Student: The target is the bacterial hydrogenase maturation factor HypA: MHELGVVIEVVKTVEKVAVEQQLTKIDTVILQIGELSSMIPRYVEQCYPAAVDGTILEGTNLKIEVLPGNALCKECNKVFNLIQNNSKCPHCGSNDFEIISGREFFIKEIVAY

The starting design is a 63-residue minibinder: MKRIRFFDVPPEDAEAFLERVREAIKKKPNPDDYSITVSFDPDTGLFRILVADKSGREVIDIQ

Computed backbone of the complex, before any changes:
């Protein structure tokens, strides 16, 4: 897993945005990570101090929102949470589904001065 | 204090999403506090729409 490299890319993105938006100090970075993502929130939190040291994000608050892993059942067309239902549609019992969310890794928002 | 909301949108959805952002801003009491920046990220293949709120109010709700 390369959470450190992904956090470094987040830093680069925020630095670019800070120049574009003429920001002087970043207070908070809010990320969204899907529960089906290979990026583990705990590991992202652990890598963050090292990745931001010496950058515009040094000393900032990191917040992570975990997004649900949802699937569309191909048999009955109903949406269900994949993890909570052990990968089976709770309505019809089918295991034929399409994942529609839960693989995200996004910067949601930054708060700055 | 500023809040800058990021939206990463597939190219096929970007125009429709941007229109929804514009409509949401028009409904705010102070539309002039908001600005929109659009860019394309070739590494992800997504458009990035930035919505900046100079007032630091709550996040824009986009449908």
């Amino acid at each position: 897993m390369h959470e450190l490299g992904v956090v470094i890319e987040v830093v680069k993105t925020v630095e670019k945005v800070a120049v574009e938006q003429q920001l002087t100090k970043i207070d908070t970075v809010i990320l969204q990570i899907g529960e089906l993502s290979s990026m583990i929130p705990r590991y992202v939190e652990q890598c963050y101090p090292a990745a931001v040291d010496g950058t515009i994000l040094e000393g900032t608050n990191l917040k992570i929102e975990v997004l649900p892993g949802n699937a569309l059942c191909k048999e009955c067309n109903k949406v269900f949470n994949l993890i909570q239902n052990n990968s089976k549609c709770p309505h019809c019992g089918s295991n034929d589904f399409e994942i529609i969310s839960g693989r995200e890794f996004f910067i949601k928002e930054i708060v700055a001065y | 204090m500023k809040r800058i909301r990021f939206f990463d949108v597939p190219p096929e959805d970007a125009e429709a999403f941007l229109e929804r952002v514009r409509e949401a801003i028009k409904k705010k009491p102070n539309p002039d506090d908001y600005s929109i920046t659009v860019s394309f990220d070739p590494d992800t293949g997504l458009f990035r729409i930035l919505v900046a709120d100079k007032s630091g109010r709550e996040v824009i709700d986009i449908q």

How does it sit on the target?

Tutor: The structures and binding effects here are all model predictions, not experimental findings. The binder's first strand pairs with a target strand, with backbone hydrogen bonds from binder K2, I4 and F6 to target A112, I110 and K108. Binder I4 and F6 also fit their side chains between that strand and the target's helical V17 and Q21. Binder M1 rests on target V111 and Y113, and binder R3 forms a salt bridge with target E109. From the binder's other strands, T37 hydrogen-bonds to target Q21 and L50 meets target V17.

Student: What happens to binding if the first step is K2→R, R3→E and A52→L?

Tutor: It is predicted to get much weaker, with no reliable placement of the binder. Binder K2 had hydrogen-bonded to the backbone of target Q21, while A52 only grazed that residue. Binder R3→E puts an acid where a salt bridge to target E109 was, so repulsion is plausible, but the three mutations cannot be separated.

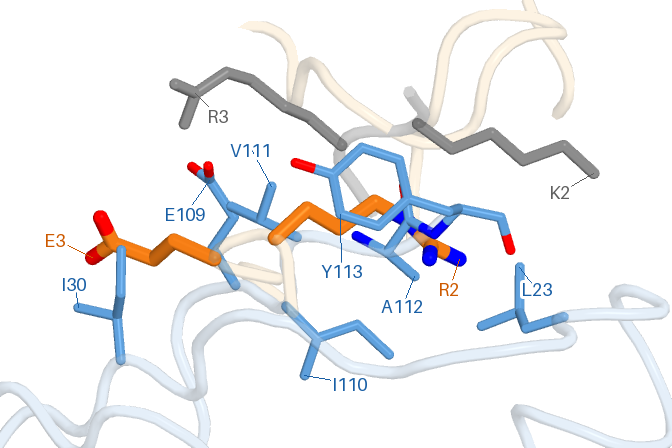
K2→R and R3→E overlaid on the earlier pose near target L23, E109 and V111, with old side chains gray, new ones orange and target residues blue. Only one of the repeated predictions is pictured each time, with dashes for its possible hydrogen bonds; the discussion ignores those that don't recur across predictions.

Student: How would you describe the impact of F6→Y?

Tutor: Strongly negative, most likely, and no dependable pose emerges. Binder F6 lies against target V17 and the stretch from I107 to I110. Tyrosine adds only a hydroxyl, which suggests that this largely greasy site lacks room or a partner for a polar tip.

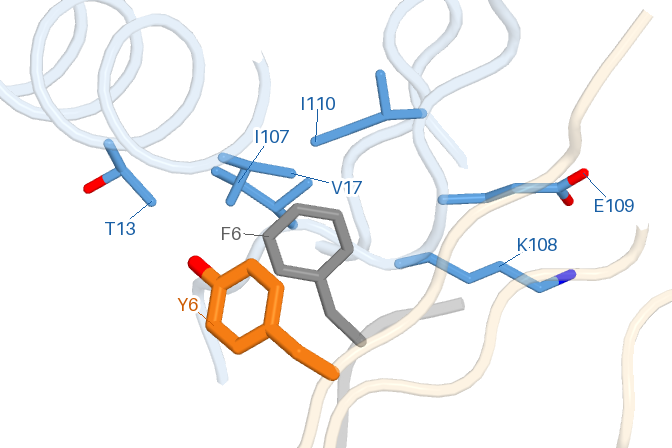
F6→Y beside target T13, V17, I107 and I110.

Student: Briefly: K26→A, A52→R and V59→N, and binding?

Tutor: They improve it in the prediction, and this becomes the working design. On the binder's third strand, R52 reaches target Q21 far better than alanine did, hydrogen-bonding to both its side chain and backbone, while binder K2 loses its bond to that backbone. Binder position 26, in a helix, makes no lasting contact, and loop position 59 still just brushes target E109. The arginine is the visible gain, though not necessarily the whole cause.

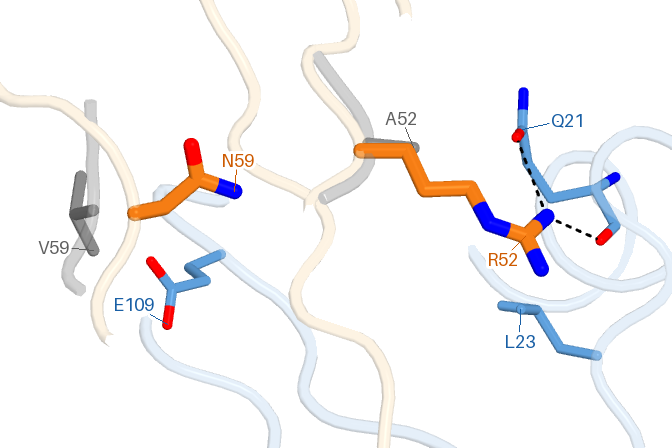
A52→R and V59→N with target Q21, L23 and E109.

Student: Predict the outcome of L50→I on complex formation.

Tutor: It is predicted to be disfavoured. Either side chain on the binder's third strand touches target V17, but binder R52 loses its bond to the side chain of target Q21. Isoleucine branches closer to the backbone, which may fit this spot less well.

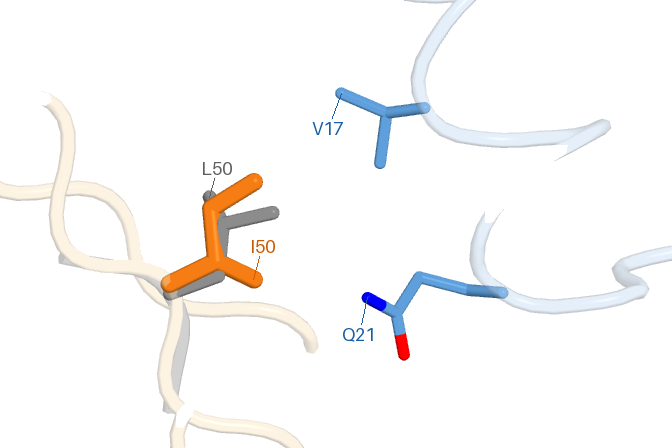
L50→I next to target V17 and Q21.

Student: Are R3→A, T37→V and R52→Y together expected to be affinity-enhancing or affinity-reducing?

Tutor: Expected to be sharply reducing, with the binder's position left uncertain. They remove the groups that formed the salt bridge to target E109 and the hydrogen bonds to target Q21. Losing so much polar pairing could explain it, but no single mutation can be blamed.

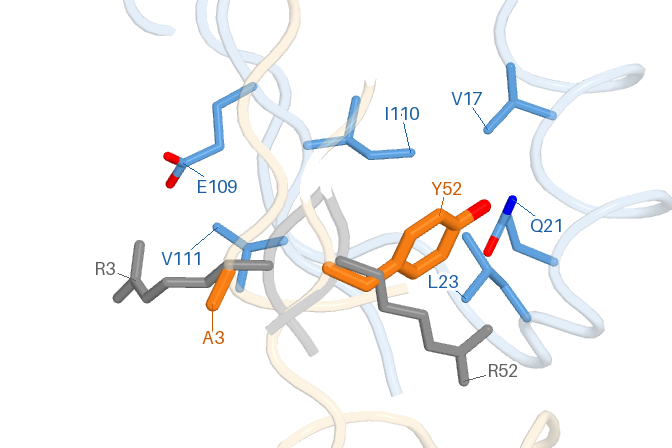
R3→A and R52→Y laid onto the earlier pose, with target Q21, L23, E109 and V111.

Student: Would N59→V make the binder better?

Tutor: Probably not; it looks far worse, and the model cannot settle on a pose. Binder N59 only brushes target E109, and the starting design docked with valine here, so the contacts don't explain this. In the current sequence, though, asparagine evidently matters.

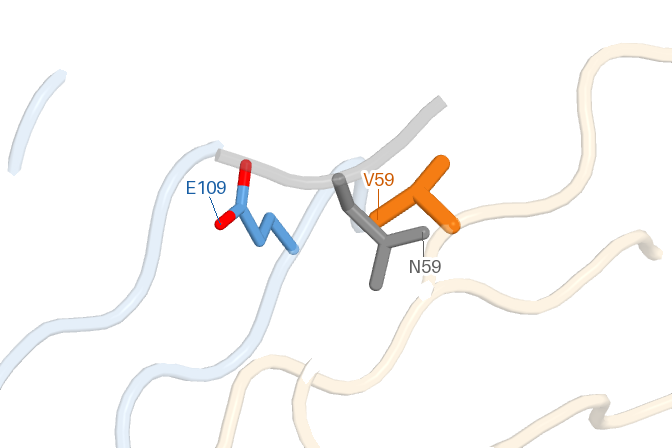
N59→V near target E109.

Student: What happens to binding if we go with F6→D?

Tutor: Predicted binding falls steeply, and no trustworthy complex remains. The binder trades a ring resting on target V17, I107 and I110 for a short, charged side chain. Stripping water from a carboxylate among such nonpolar neighbours is probably costly.

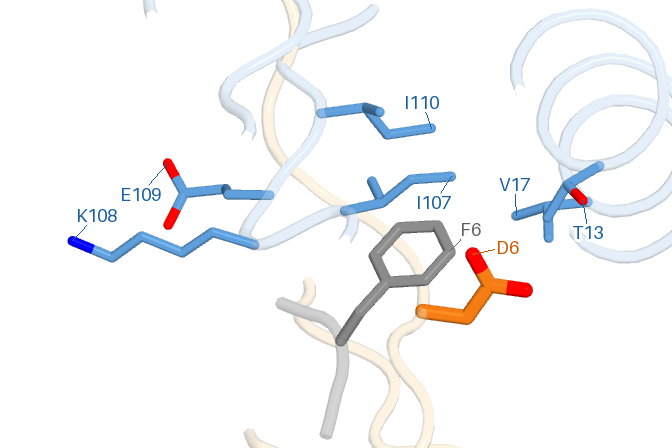
F6→D superimposed on the earlier pose, among target V17, I107 and I110.

Student: How would you describe the impact of M1→Q, I4→L and F6→K?

Tutor: Very negative, most likely, with no convincing docking. Binder M1 had covered target V111 and Y113, I4 had met target L23 and I110, and F6 had filled the neighbouring nonpolar site. A charged lysine there is a reasonable suspect, but the other mutations may contribute.

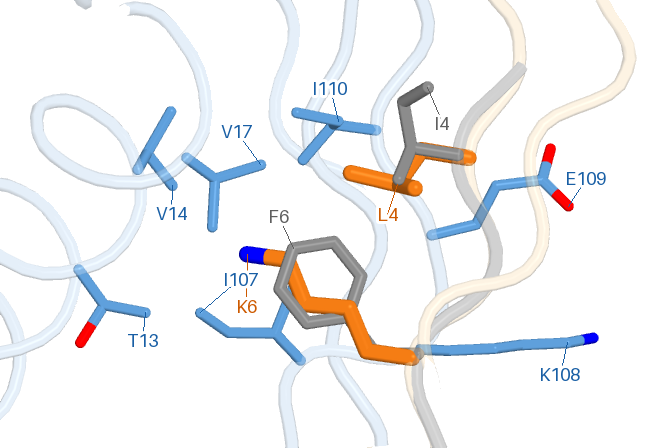
F6→K and I4→L placed on the earlier pose, with target V14, V17, I107 and I110.

Student: Briefly: F6→M and binding?

Tutor: No real effect is predicted, so phenylalanine stays. Binder M6 keeps the backbone bond to target K108 and the contact with I107, and touches T13 instead of V17 and I110. Binder I4 also loses side-chain contact with target I110, while binder R5 gains contact with target E109. A flexible, nonpolar side chain can apparently stand in for the ring.

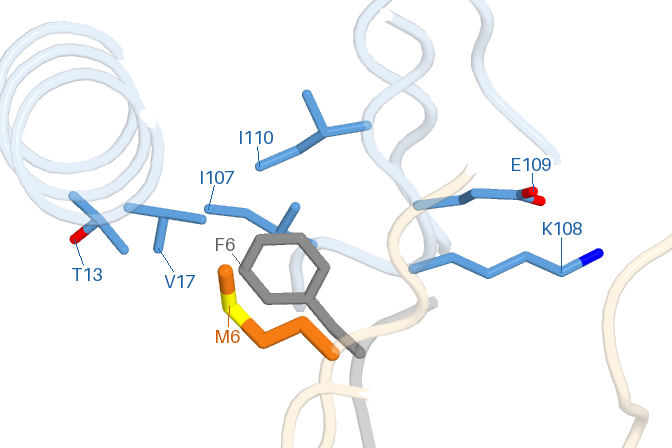
F6→M with target T13, V17, I107 and I110.

Student: Predict the outcome of K2→V on complex formation.

Tutor: It is predicted to be favoured, and V2 joins the working design. By now binder K2 offers only its backbone bond to target A112. Valine keeps that bond and also nestles against A112. It suits strands well, too, so it may steady this end of the pairing.

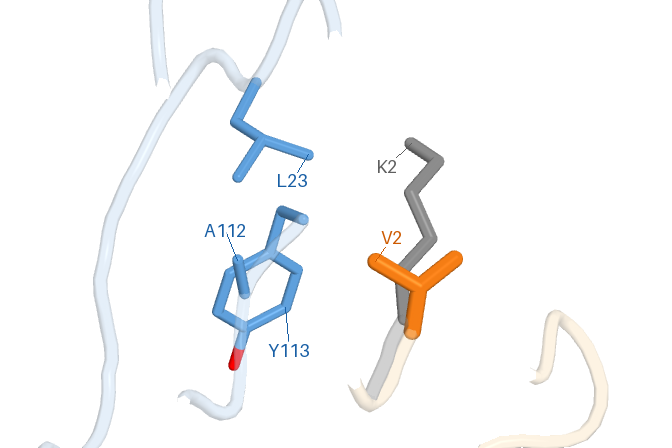
K2→V beside target L23, A112 and Y113.

Student: Is T37→S expected to be affinity-enhancing or affinity-reducing?

Tutor: Expected to be neither, and threonine is retained. On the binder's second strand, T37 hydrogen-bonds to target Q21, whereas serine scarcely reaches it. That bond seems dispensable, perhaps because binder R52 also holds Q21.

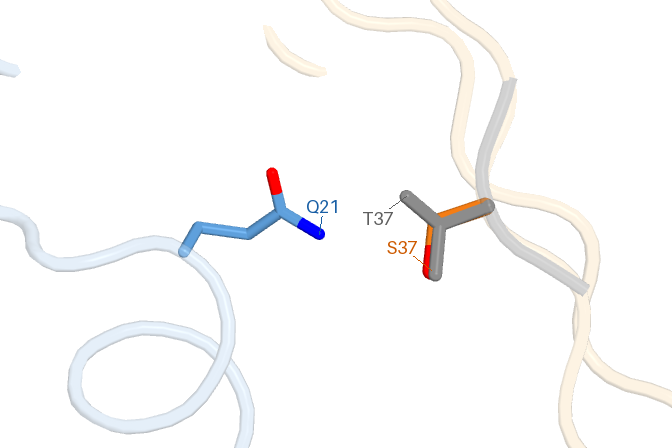
T37→S near target Q21.

Student: Would D53→N make the binder better?

Tutor: Probably, yes, and it is carried forward. This position on the binder's third strand has no persistent target contact before or after, so the contacts offer no explanation. Removing a negative charge might help the binder's own fold or its overall electrostatics, but that is conjecture.

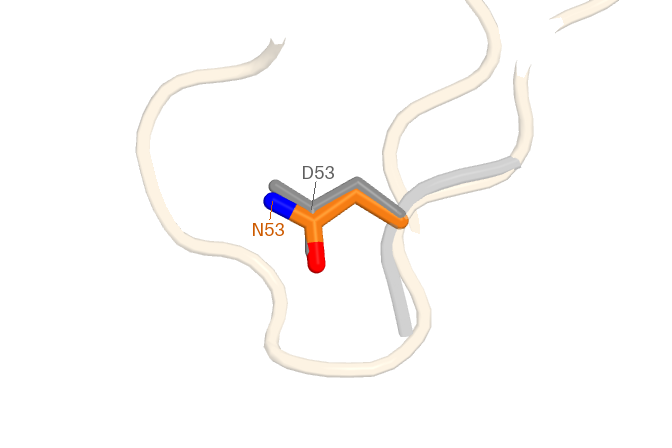
D53→N, with no target residue close enough to be drawn.

Student: What happens to binding if we go with N59→Q?

Tutor: It gets weaker in the prediction. Both amides make only glancing contact with target E109, so the interface shows no clear reason. Asparagine may suit the shape of this binder loop better than either glutamine or valine.

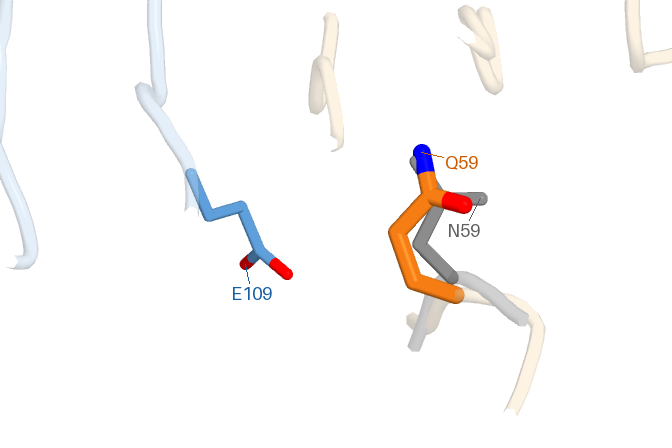
N59→Q near target E109.

Student: How would you describe the impact of R52→K?

Tutor: Negligible, most likely, so arginine remains. Binder K52 keeps the bond to the backbone of target Q21 but not the one to its side chain, and binder R5 picks up contact with target E109. A long, positive donor reaching that backbone seems sufficient.

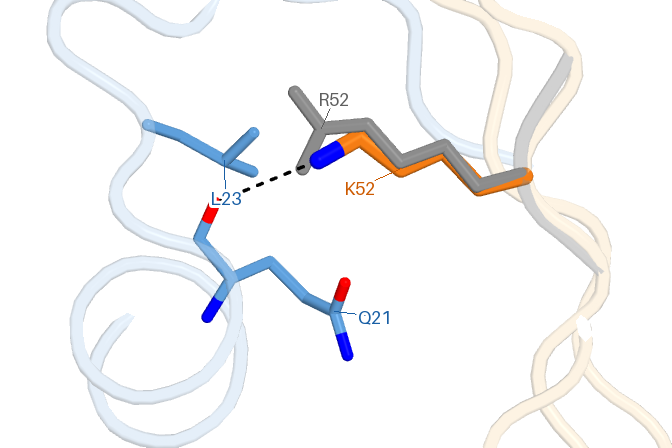
R52→K with target Q21 and L23.

Student: Briefly: I4→V and binding?

Tutor: No appreciable predicted effect; the working design keeps isoleucine. Binder V4 holds the backbone bond to target I110 and still touches L23, but its shorter side chain no longer meets Q21 or I110. Binder V2 also loses side-chain contact with target A112, and binder R52 its bond to the Q21 side chain. Some trimming seems tolerable while the strands stay paired.

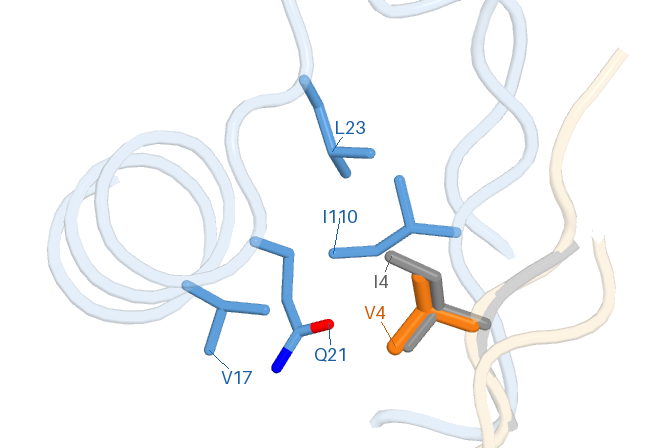
I4→V among target V17, Q21, L23 and I110.

Student: Predict the outcome of F6→G on complex formation.

Tutor: It is predicted to be heavily disfavoured. The backbone bond to target K108 survives, but all the packing from binder position 6 vanishes. Binder I4 loses side-chain contact with target I110, and binder R52 its bond to the side chain of target Q21. So pairing alone appears insufficient: the site needs filling, and glycine may also loosen the strand.

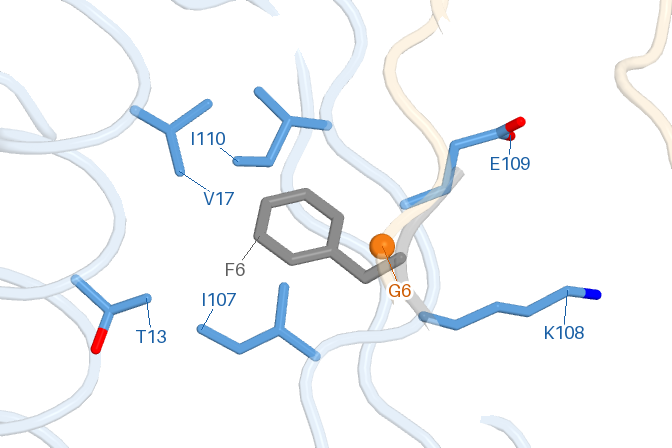
F6→G with target V17, I107, K108 and I110.

Student: Is R52→E expected to be affinity-enhancing or affinity-reducing?

Tutor: Expected to be reducing. Binder E52 hardly touches target Q21, and the hydrogen bonds are gone. Unlike arginine or lysine, a carboxylate cannot donate to a backbone carbonyl, which probably accounts for the difference.

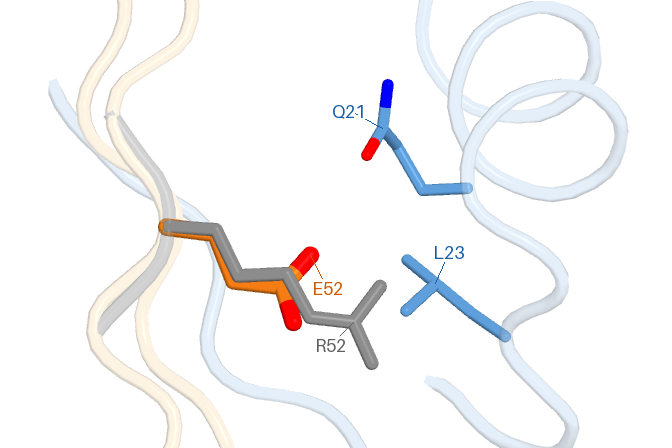
R52→E near target Q21 and L23.

Student: Would D41→E, E58→P and N59→T make the binder better?

Tutor: Probably not; it looks worse. On the binder's second strand, E41 gains a salt bridge to target K16 that aspartate lacked. In the binder's loop, position 58 still has no stable target contact and T59 merely skims target E109. Losing N59 or stiffening the loop with proline may outweigh the bridge, but the effects are entangled.

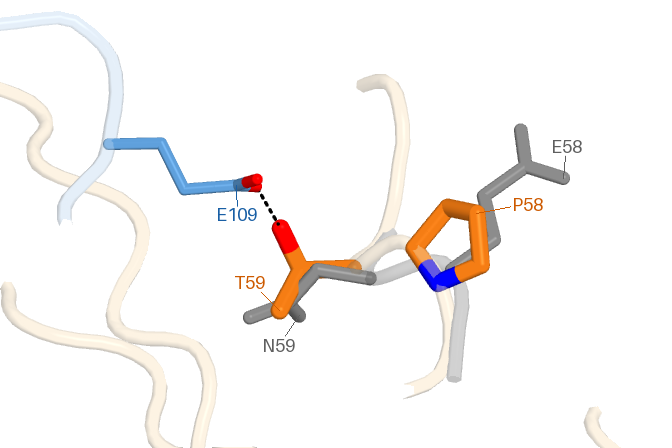
N59→T and E58→P with target E109.

Student: What happens to binding if we go with V2→E, R3→N and F6→Y?

Tutor: It is predicted to weaken greatly, leaving no credible pose. The binder gives up the valine against target A112 and the arginine paired with target E109, and puts a hydroxyl into the nonpolar site. F6→Y was very damaging alone earlier, so it may be enough here.

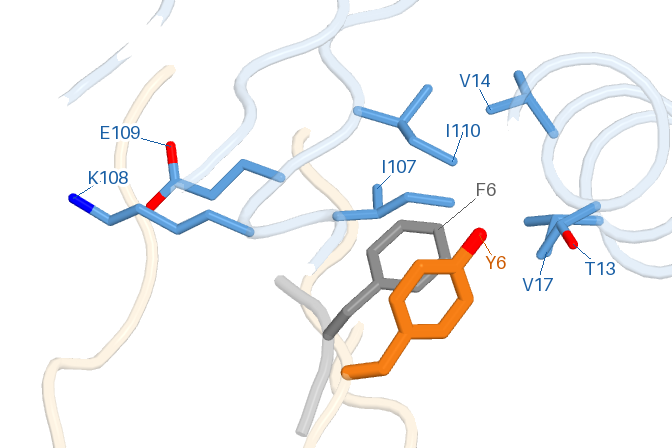
F6→Y beside target T13, V14, V17, I107 and I110.

Student: Which design comes out best?

Tutor: The working design carrying K2→V, K26→A, A52→R, D53→N and V59→N, which is predicted to bind far better than the start, with a confidently modelled interface. Its sequence is: MVRIRFFDVPPEDAEAFLERVREAIAKKPNPDDYSITVSFDPDTGLFRILVRNKSGRENIDIQ

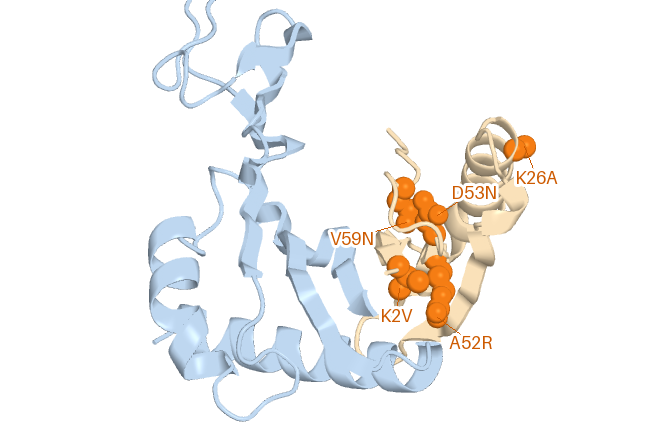
The whole final complex, with the target pale blue, the binder pale orange and side chains that differ from the start as orange spheres.

Student: So what does this target want from a binder?

Tutor: The predictions favour a strand paired with target K108, I110 and A112. Binder position 6 needs a sizeable nonpolar side chain, phenylalanine or methionine, near target I107. Valine beats lysine at binder position 2, isoleucine or valine serves at 4, and leucine beats isoleucine at 50, against target V17. Position 52 suits arginine or lysine donating to the backbone of target Q21, while 37 accepts threonine or serine. Binder M1 on target V111 and Y113, and binder R3 paired with target E109, look worth keeping, though neither is changed alone. Asparagine is preferred at binder positions 53 and 59, for reasons the contacts don't reveal. Above all, the predictions argue against tyrosine, aspartate or glycine at position 6, and also against glutamate at 52 and replacing N59.